User: How does a nanobody grip a site made largely of strands, where nonpolar side chains sit among charged ones and backbone groups need hydrogen-bond partners? The target is a lipoprotein.

Target: MKYLLASTLALVIVAASTTTNAQTSPGGDTPKQECAIGYVTGIGGAAQSFREYLATPDRDKFRFLADNPIQCKVSDEGRASGCTGITSLRHEEVSVYDDIDSTTMAVVARVELDRGTYPVIIVVQKRDVQCKEQ

Starting nanobody: QVQLQESGGGLVQPGGSLRLSCAASGFTSDDYLMSWVRQAPGEGREWVSYIFSKGGSIYYARSVKGRFTIARDNVKNTLYLLMDSLKSDDTAVYYCARLIFGSDLGDNFYHWGQGTQVTVSS

Predicted structure:
Amino acid sequence: MKYLLASTLALVIVAASTTTNAQTSPGGDTPKQECAIGYVTGIGGAAQSFREYLATPDRDKFRFLADNPIQCKVSDEGRASGCTGITSLRHEEVSVYDDIDSTTMAVVARVELDRGTYPVIIVVQKRDVQCKEQ
Amino acid sequence: QVQLQESGGGLVQPGGSLRLSCAASGFTSDDYLMSWVRQAPGEGREWVSYIFSKGGSIYYARSVKGRFTIARDNVKNTLYLLMDSLKSDDTAVYYCARLIFGSDLGDNFYHWGQGTQVTVSS
């Protein structure tokens, strides 16, 4: 009886730890910034838009993706600023930029814009990143 | 004030080499993602290479990989693009750029130099 109650409290703490998927995080994907270049298969985007996407109910995620394509303001001088939206990445080569939190990171991805192809810093889930072999 | 000034462009024969320089002032370039970008006449901009020193990340476009080398001199705060085995397709204006992310405004913003012309004439 008492051990089961202590086990349930420990399981709740362990369950919070297992939400990081210890077998996958330390042994599979790179939860730390150890690789310089990787491949992403999944959804990424501008930081605010990506948070909204993750918070969107699963049944509405496809519509959110379709309605919020990645866009960046490009000045007459060809500068990009103020990016919004999200994009689907299919084994896209990216450069690792920085960590953001325990589950997300910033990567540099190339995005087609009106004025040409631009590297854009987008947020992706760490689990969707596979490091490129040296 | 942040400034980027490119130099080292010019006219070169196919198979030749050039070294482009980008003198940075108003910031420490090794704290940022620094890029070389080219724009050929009538074309969009193409990122040929970038470097992010903190993460050791270096990128080369497939079209220049193995021929171009990006490098940085921290003492001079200067970015370089060493271009070997130049082809006519490499003819473009080459720009140095700094990419900013994670400001209070959450911007993706590029600070651009003025560009330097590279012409590979057959």

Reply: It has to cover nonpolar surface while satisfying the polar groups it buries. All structures and binding effects here are computed predictions, not experimental findings. Numbering is sequential along each chain, with no antibody scheme, and residues are the binder's unless marked as the target's.

User: The first trial is Y50->H/Y110->H. In CDR2, Y50 hydrogen-bonds to target S95. In CDR3, Y110 lies against target R79, A80, Y118 and P119. Does this variant lose affinity?

Reply: Yes, the predicted loss is large, and the starting design remains the parent, the one the next swaps are made on. No reliable binding pose emerges. Histidine is smaller and more polar than tyrosine and may cover these surfaces poorly, but neither swap can be blamed alone.

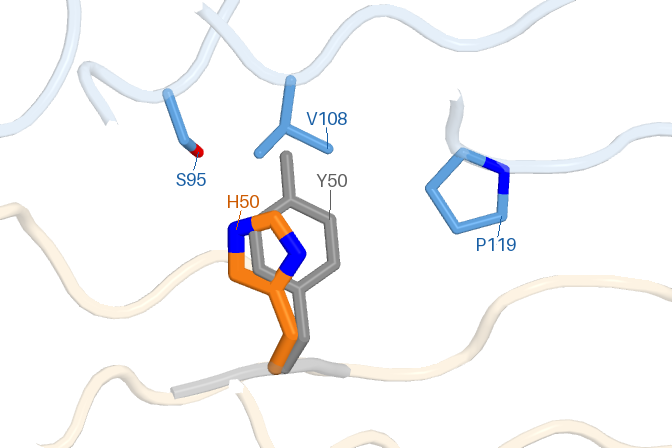
Y50->H laid onto the parent's pose near target S95, V108 and P119, with the old side chain gray, the new one orange and target residues blue. Dashes in these pictures mark polar contacts in a single prediction; some don't hold up in repeat predictions, and the text doesn't count them.

User: G55 in CDR2 has no lasting contact with the target. Tell me what G55->N does to affinity.

Reply: It raises predicted affinity, and this becomes the parent. N55 rests on target A36 and hydrogen-bonds to the backbone of target V96. Elsewhere, Y50 gains contact with target R110, while F101 leaves target Y97 and W112 leaves target G78. The short amide probably supplies an anchor that glycine cannot.

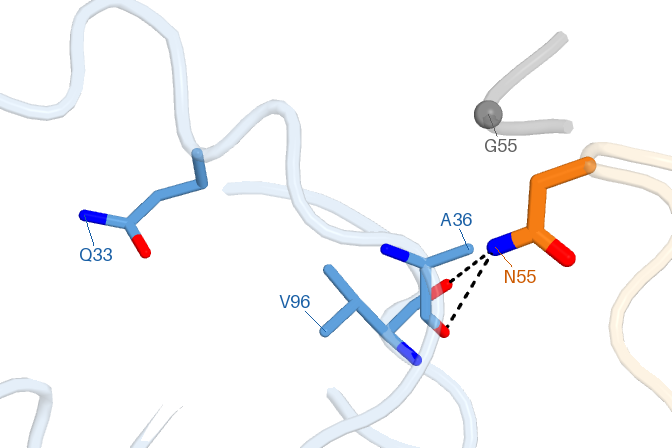
G55->N beside target Q33, A36 and V96.

User: F52 in CDR2 touches target Y97 and V108, and N55 has that backbone bond. Can you tell me whether F52->L/N55->G damages the interface?

Reply: Yes, binding is expected to suffer, so the parent stays. L52 touches target S95 instead, G55 loses the anchor, and D31 and K54 come away from target Y97. Undoing the asparagine probably explains some of the loss, leaving leucine's share uncertain.

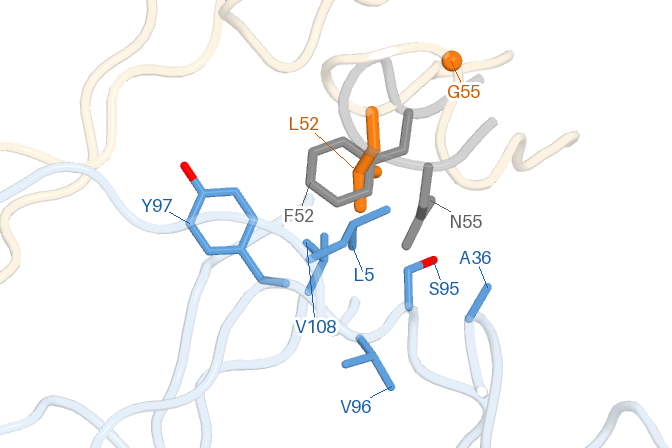
F52->L/N55->G among target A36, S95, V96, Y97 and V108.

User: L105 in CDR3 leans on target I121. Does L105->P improve binding?

Reply: No, it makes predicted binding worse and is dropped. Proline only grazes target I121, and R45 loses its backbone bond to target R115, although K54 gains a salt bridge with target D98. Proline's short reach and constrained backbone probably suit this loop poorly.

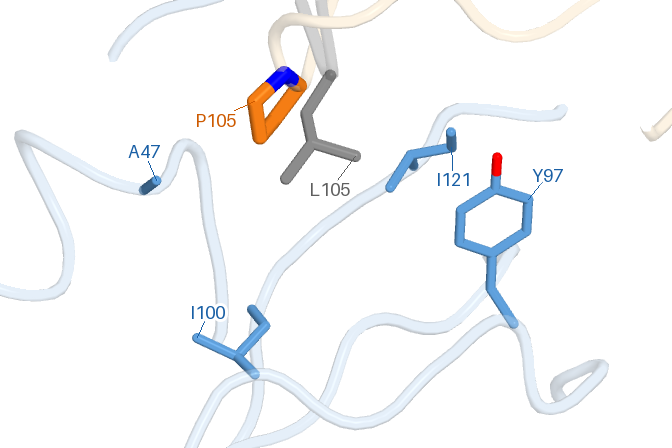
L105->P near target A47, Y97, I100 and I121.

User: L33 in CDR1 sits against target P119. How does L33->I change affinity?

Reply: It lowers computed affinity, so L33 stays. Isoleucine meets target V108 instead, and F101 loses its own contact with that valine. The two side chains are equal in size, so branching nearer the backbone may be what upsets the fit.

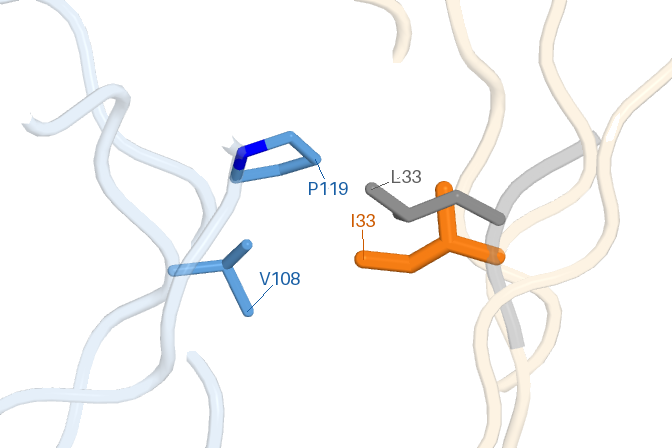
L33->I with target V108 and P119.

User: In CDR3, L105 touches target I121, while N108 rests on target A80 and pairs with it backbone to backbone. Does the L105->M/N108->S variant lose affinity?

Reply: No, it gains predicted affinity and becomes the parent. M105 reaches target I100 as well as I121, and S108 keeps the backbone bond with less packing. Flexible methionine may follow this nonpolar surface better, but the trial does not separate the swaps.

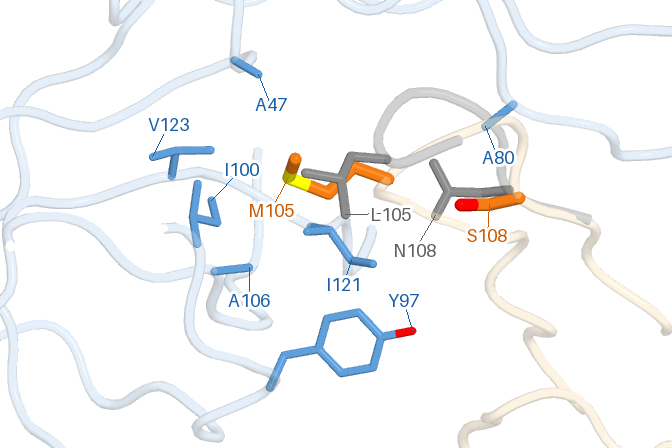
L105->M/N108->S near target A80, I100 and I121.

User: F52 contacts target Y97 and V108, and M105 contacts target I100 and I121. Tell me what F52->Y/M105->P does to affinity.

Reply: It lowers predicted affinity sharply, and neither swap is kept. The variant cannot be placed with confidence. Proline has already fared poorly at this position, and an added hydroxyl on the ring at 52 might compound the trouble.

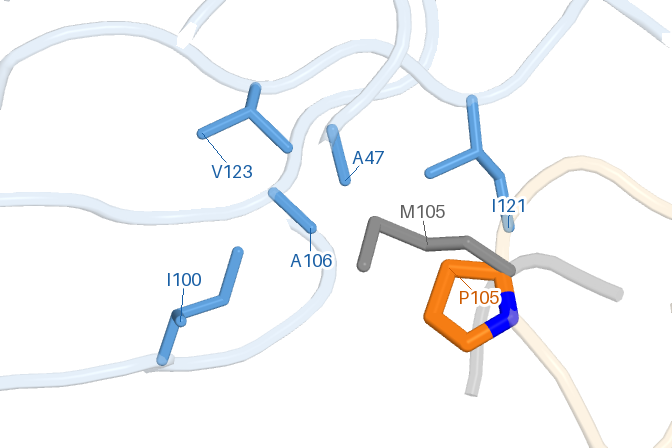
M105->P laid onto the parent's pose near target A47, I100 and I121.

User: Y50 now hydrogen-bonds to target R110 and lies against both it and target P119. Would you be able to tell me whether Y50->F damages the interface?

Reply: Yes, modelled binding suffers badly, so Y50 stays. There is no dependable pose to inspect. Because the swap removes only the hydroxyl, the hydrogen bond it makes is probably important.

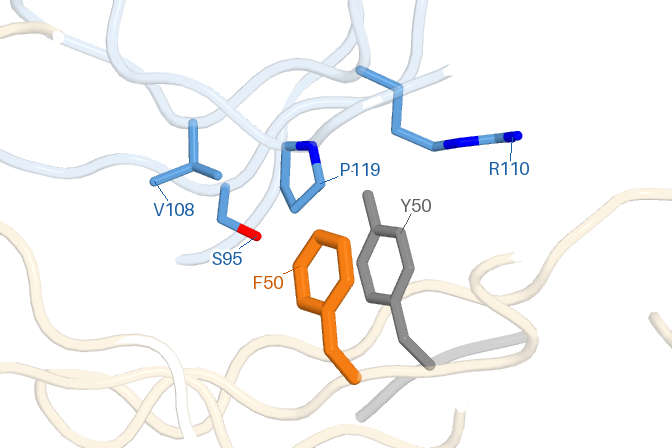
Y50->F with target S95, V108, R110 and P119.

User: D31 in CDR1 hydrogen-bonds to target Y97, and F101 in CDR3 touches target V108 and I121. Does D31->Y/F101->Y improve binding?

Reply: No, predicted binding is worse, and the parent stands. Both tyrosines contact target Y97 and bond to it through their backbones, but the pose shifts. Packing is lost between Y50 and target R110, F52 and target V108, and K54 and target Y97. Fitting the extra bulk may pull CDR2 out of place, though either swap could be responsible.

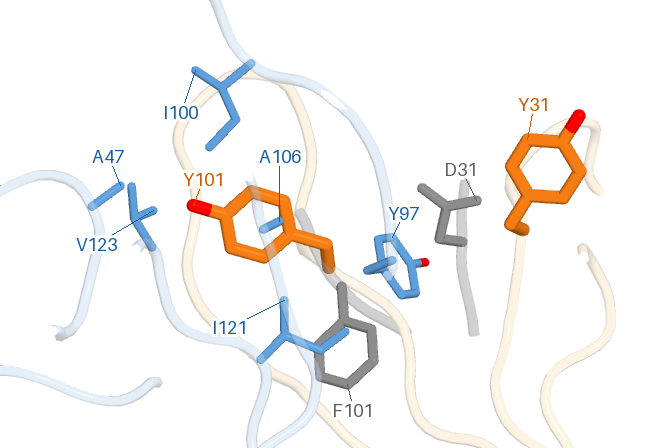
D31->Y/F101->Y near target Y97, I100 and I121, with the parent laid onto the new pose.

User: Y50 bonds to target R110, and F109 in CDR3 rests on target E77 and R79. How does Y50->V/F109->L change affinity?

Reply: It is predicted to lower it greatly, and the pair is discarded. No convincing complex forms in the model. Valine lacks both the ring and the hydroxyl of Y50, which could be enough given Y50->F, so the effect of F109->L remains unknown.

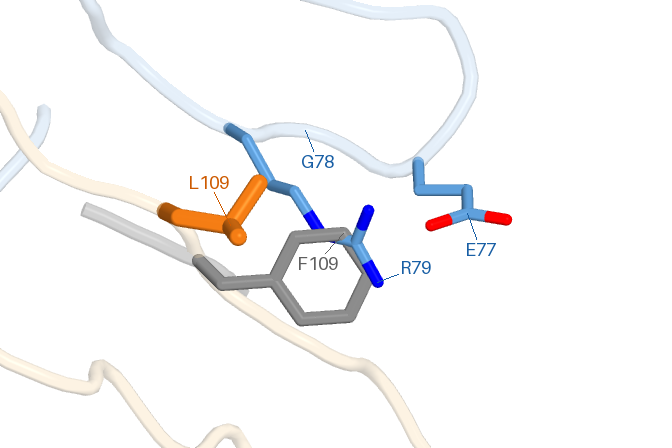
F109->L beside target E77, G78 and R79.

User: L99 in CDR3 presses on target P119. Does the L99->V variant lose affinity?

Reply: No, the predicted gain is large, and this becomes the parent. Valine itself hardly reaches target P119, but Y110 gains contact with target V74 and P119, and framework R45 gains a backbone bond with target T117. The smaller side chain probably makes room for its neighbours to settle against the target.

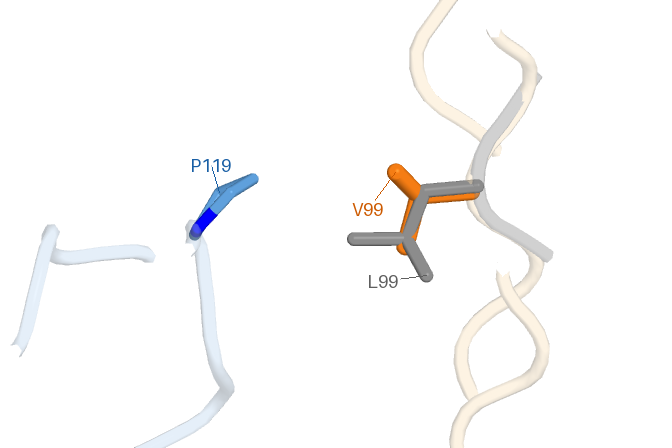
L99->V next to target P119.

User: In this parent, M105 nestles among target G45, A46, I70, C72, C83 and V120. Tell me what M105->P does to affinity.

Reply: It lowers computed affinity, so M105 stays. Proline leaves that patch and merely brushes target I121. Y110 loses target V74, while D107 gains a salt bridge with target R79. The new charge pair apparently cannot replace the lost nonpolar contact.

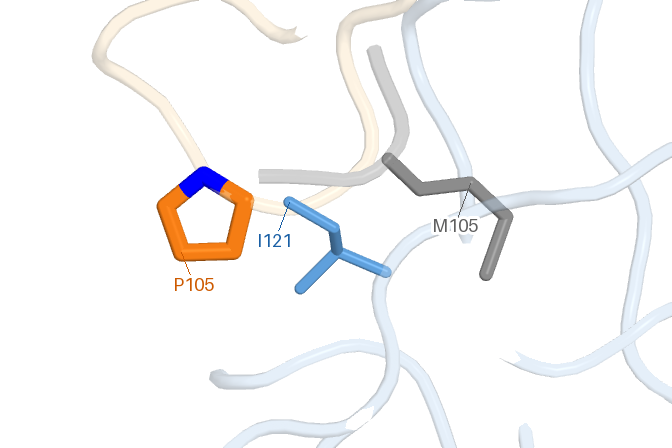
M105->P near target I121, with the parent laid onto the new pose.

User: M105 occupies that patch, while Y110 touches target V74, G78, Y118 and P119 and bonds to the backbones of target G78 and P119. Can you tell me whether M105->L/Y110->S damages the interface?

Reply: Yes, predicted binding suffers severely, and the parent is unchanged. The binder finds no trustworthy placement. Earlier parents accommodate L105, so losing the aromatic ring of Y110 is the likelier cause, though this trial does not isolate it.

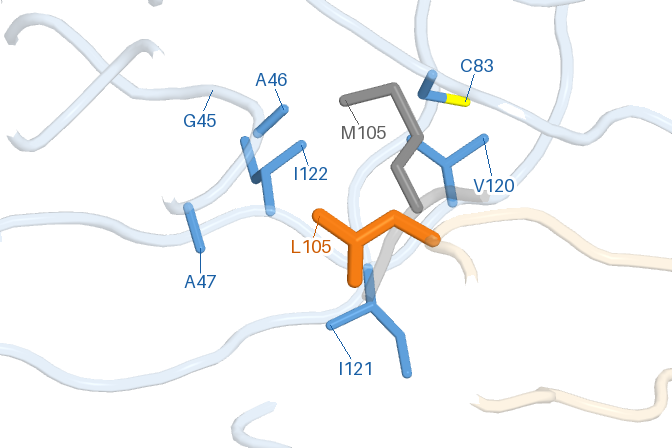
M105->L among target G45, A46, C83 and V120.

User: N55 touches target A36 and hydrogen-bonds to the backbones of target A36 and V96. Does N55->Y improve binding?

Reply: No, it makes modelled binding worse, so N55 stays. Tyrosine lies against target V96 and Y97 without those hydrogen bonds, and K54 loses its packing with target Y97. Despite some new polar contacts elsewhere, the ring seems a poor trade for the compact amide.

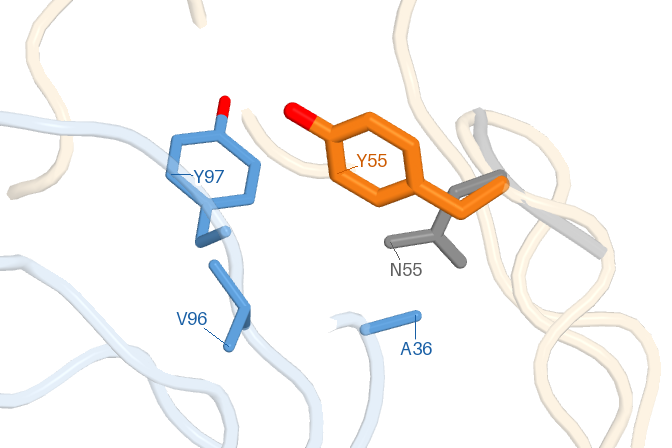
N55->Y near target A36, V96 and Y97, with the parent laid onto the new pose.

User: With N55 still bonded to target A36 and V96, how does N55->R change affinity?

Reply: It lowers predicted affinity a great deal and is not kept. Arginine touches target A36 and V96 and bonds to the backbones of target V96 and Y97. The bond to target A36 goes, and Y110 loses target V74, but these changes do not explain so large a drop. Confining a long, charged side chain may carry its own cost.

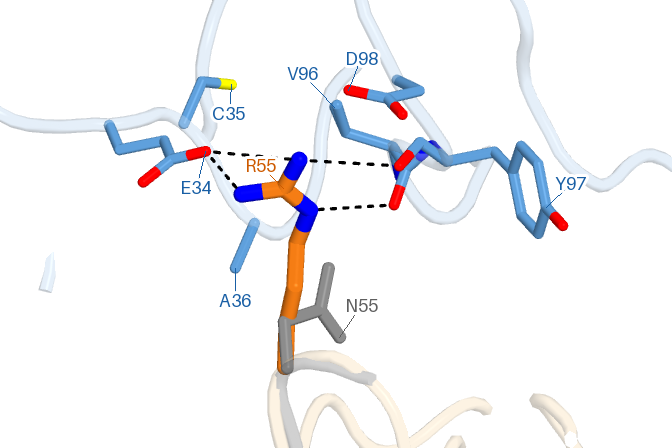
N55->R among target A36, V96, Y97 and D98.

User: Which design comes out best overall?

Reply: The one carrying G55->N/L99->V/L105->M/N108->S. It is predicted to bind far better than the starting design, and its interface is modelled with confidence.

Final nanobody: QVQLQESGGGLVQPGGSLRLSCAASGFTSDDYLMSWVRQAPGEGREWVSYIFSKNGSIYYARSVKGRFTIARDNVKNTLYLLMDSLKSDDTAVYYCARVIFGSDMGDSFYHWGQGTQVTVSS

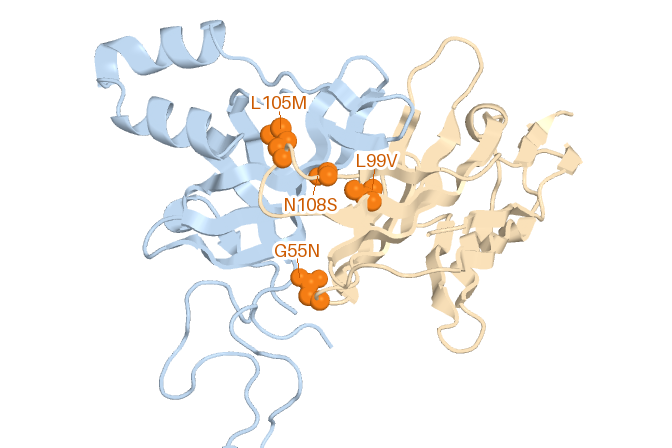
The whole final complex, with the target pale blue, the binder pale orange and the side chains that differ from the start as orange spheres.

User: What does this target want from a binder?

Reply: In CDR2, the predictions favor well-placed polar groups: tyrosine at 50, with its hydroxyl toward target R110, and a compact asparagine at 55 for the backbone of target A36 and V96. Nearby, they support keeping F52 and F101 against target Y97 and V108, though both are changed only in paired swaps, and L33 against target P119.

In CDR3, they favor a small valine at 99, which seems to let Y110 lie across target V74, Y118 and P119 and framework R45 pair with the target's backbone. They also favor a flexible, nonpolar methionine at 105 together with serine at 108, whose backbone bonds to target A80.

They argue against proline at 105, isoleucine at 33, tyrosine or arginine at 55, losing the hydroxyl at 50 and, less directly, replacing Y110. A swap is best judged across the whole interface, because a side chain that touches less can still improve predicted binding.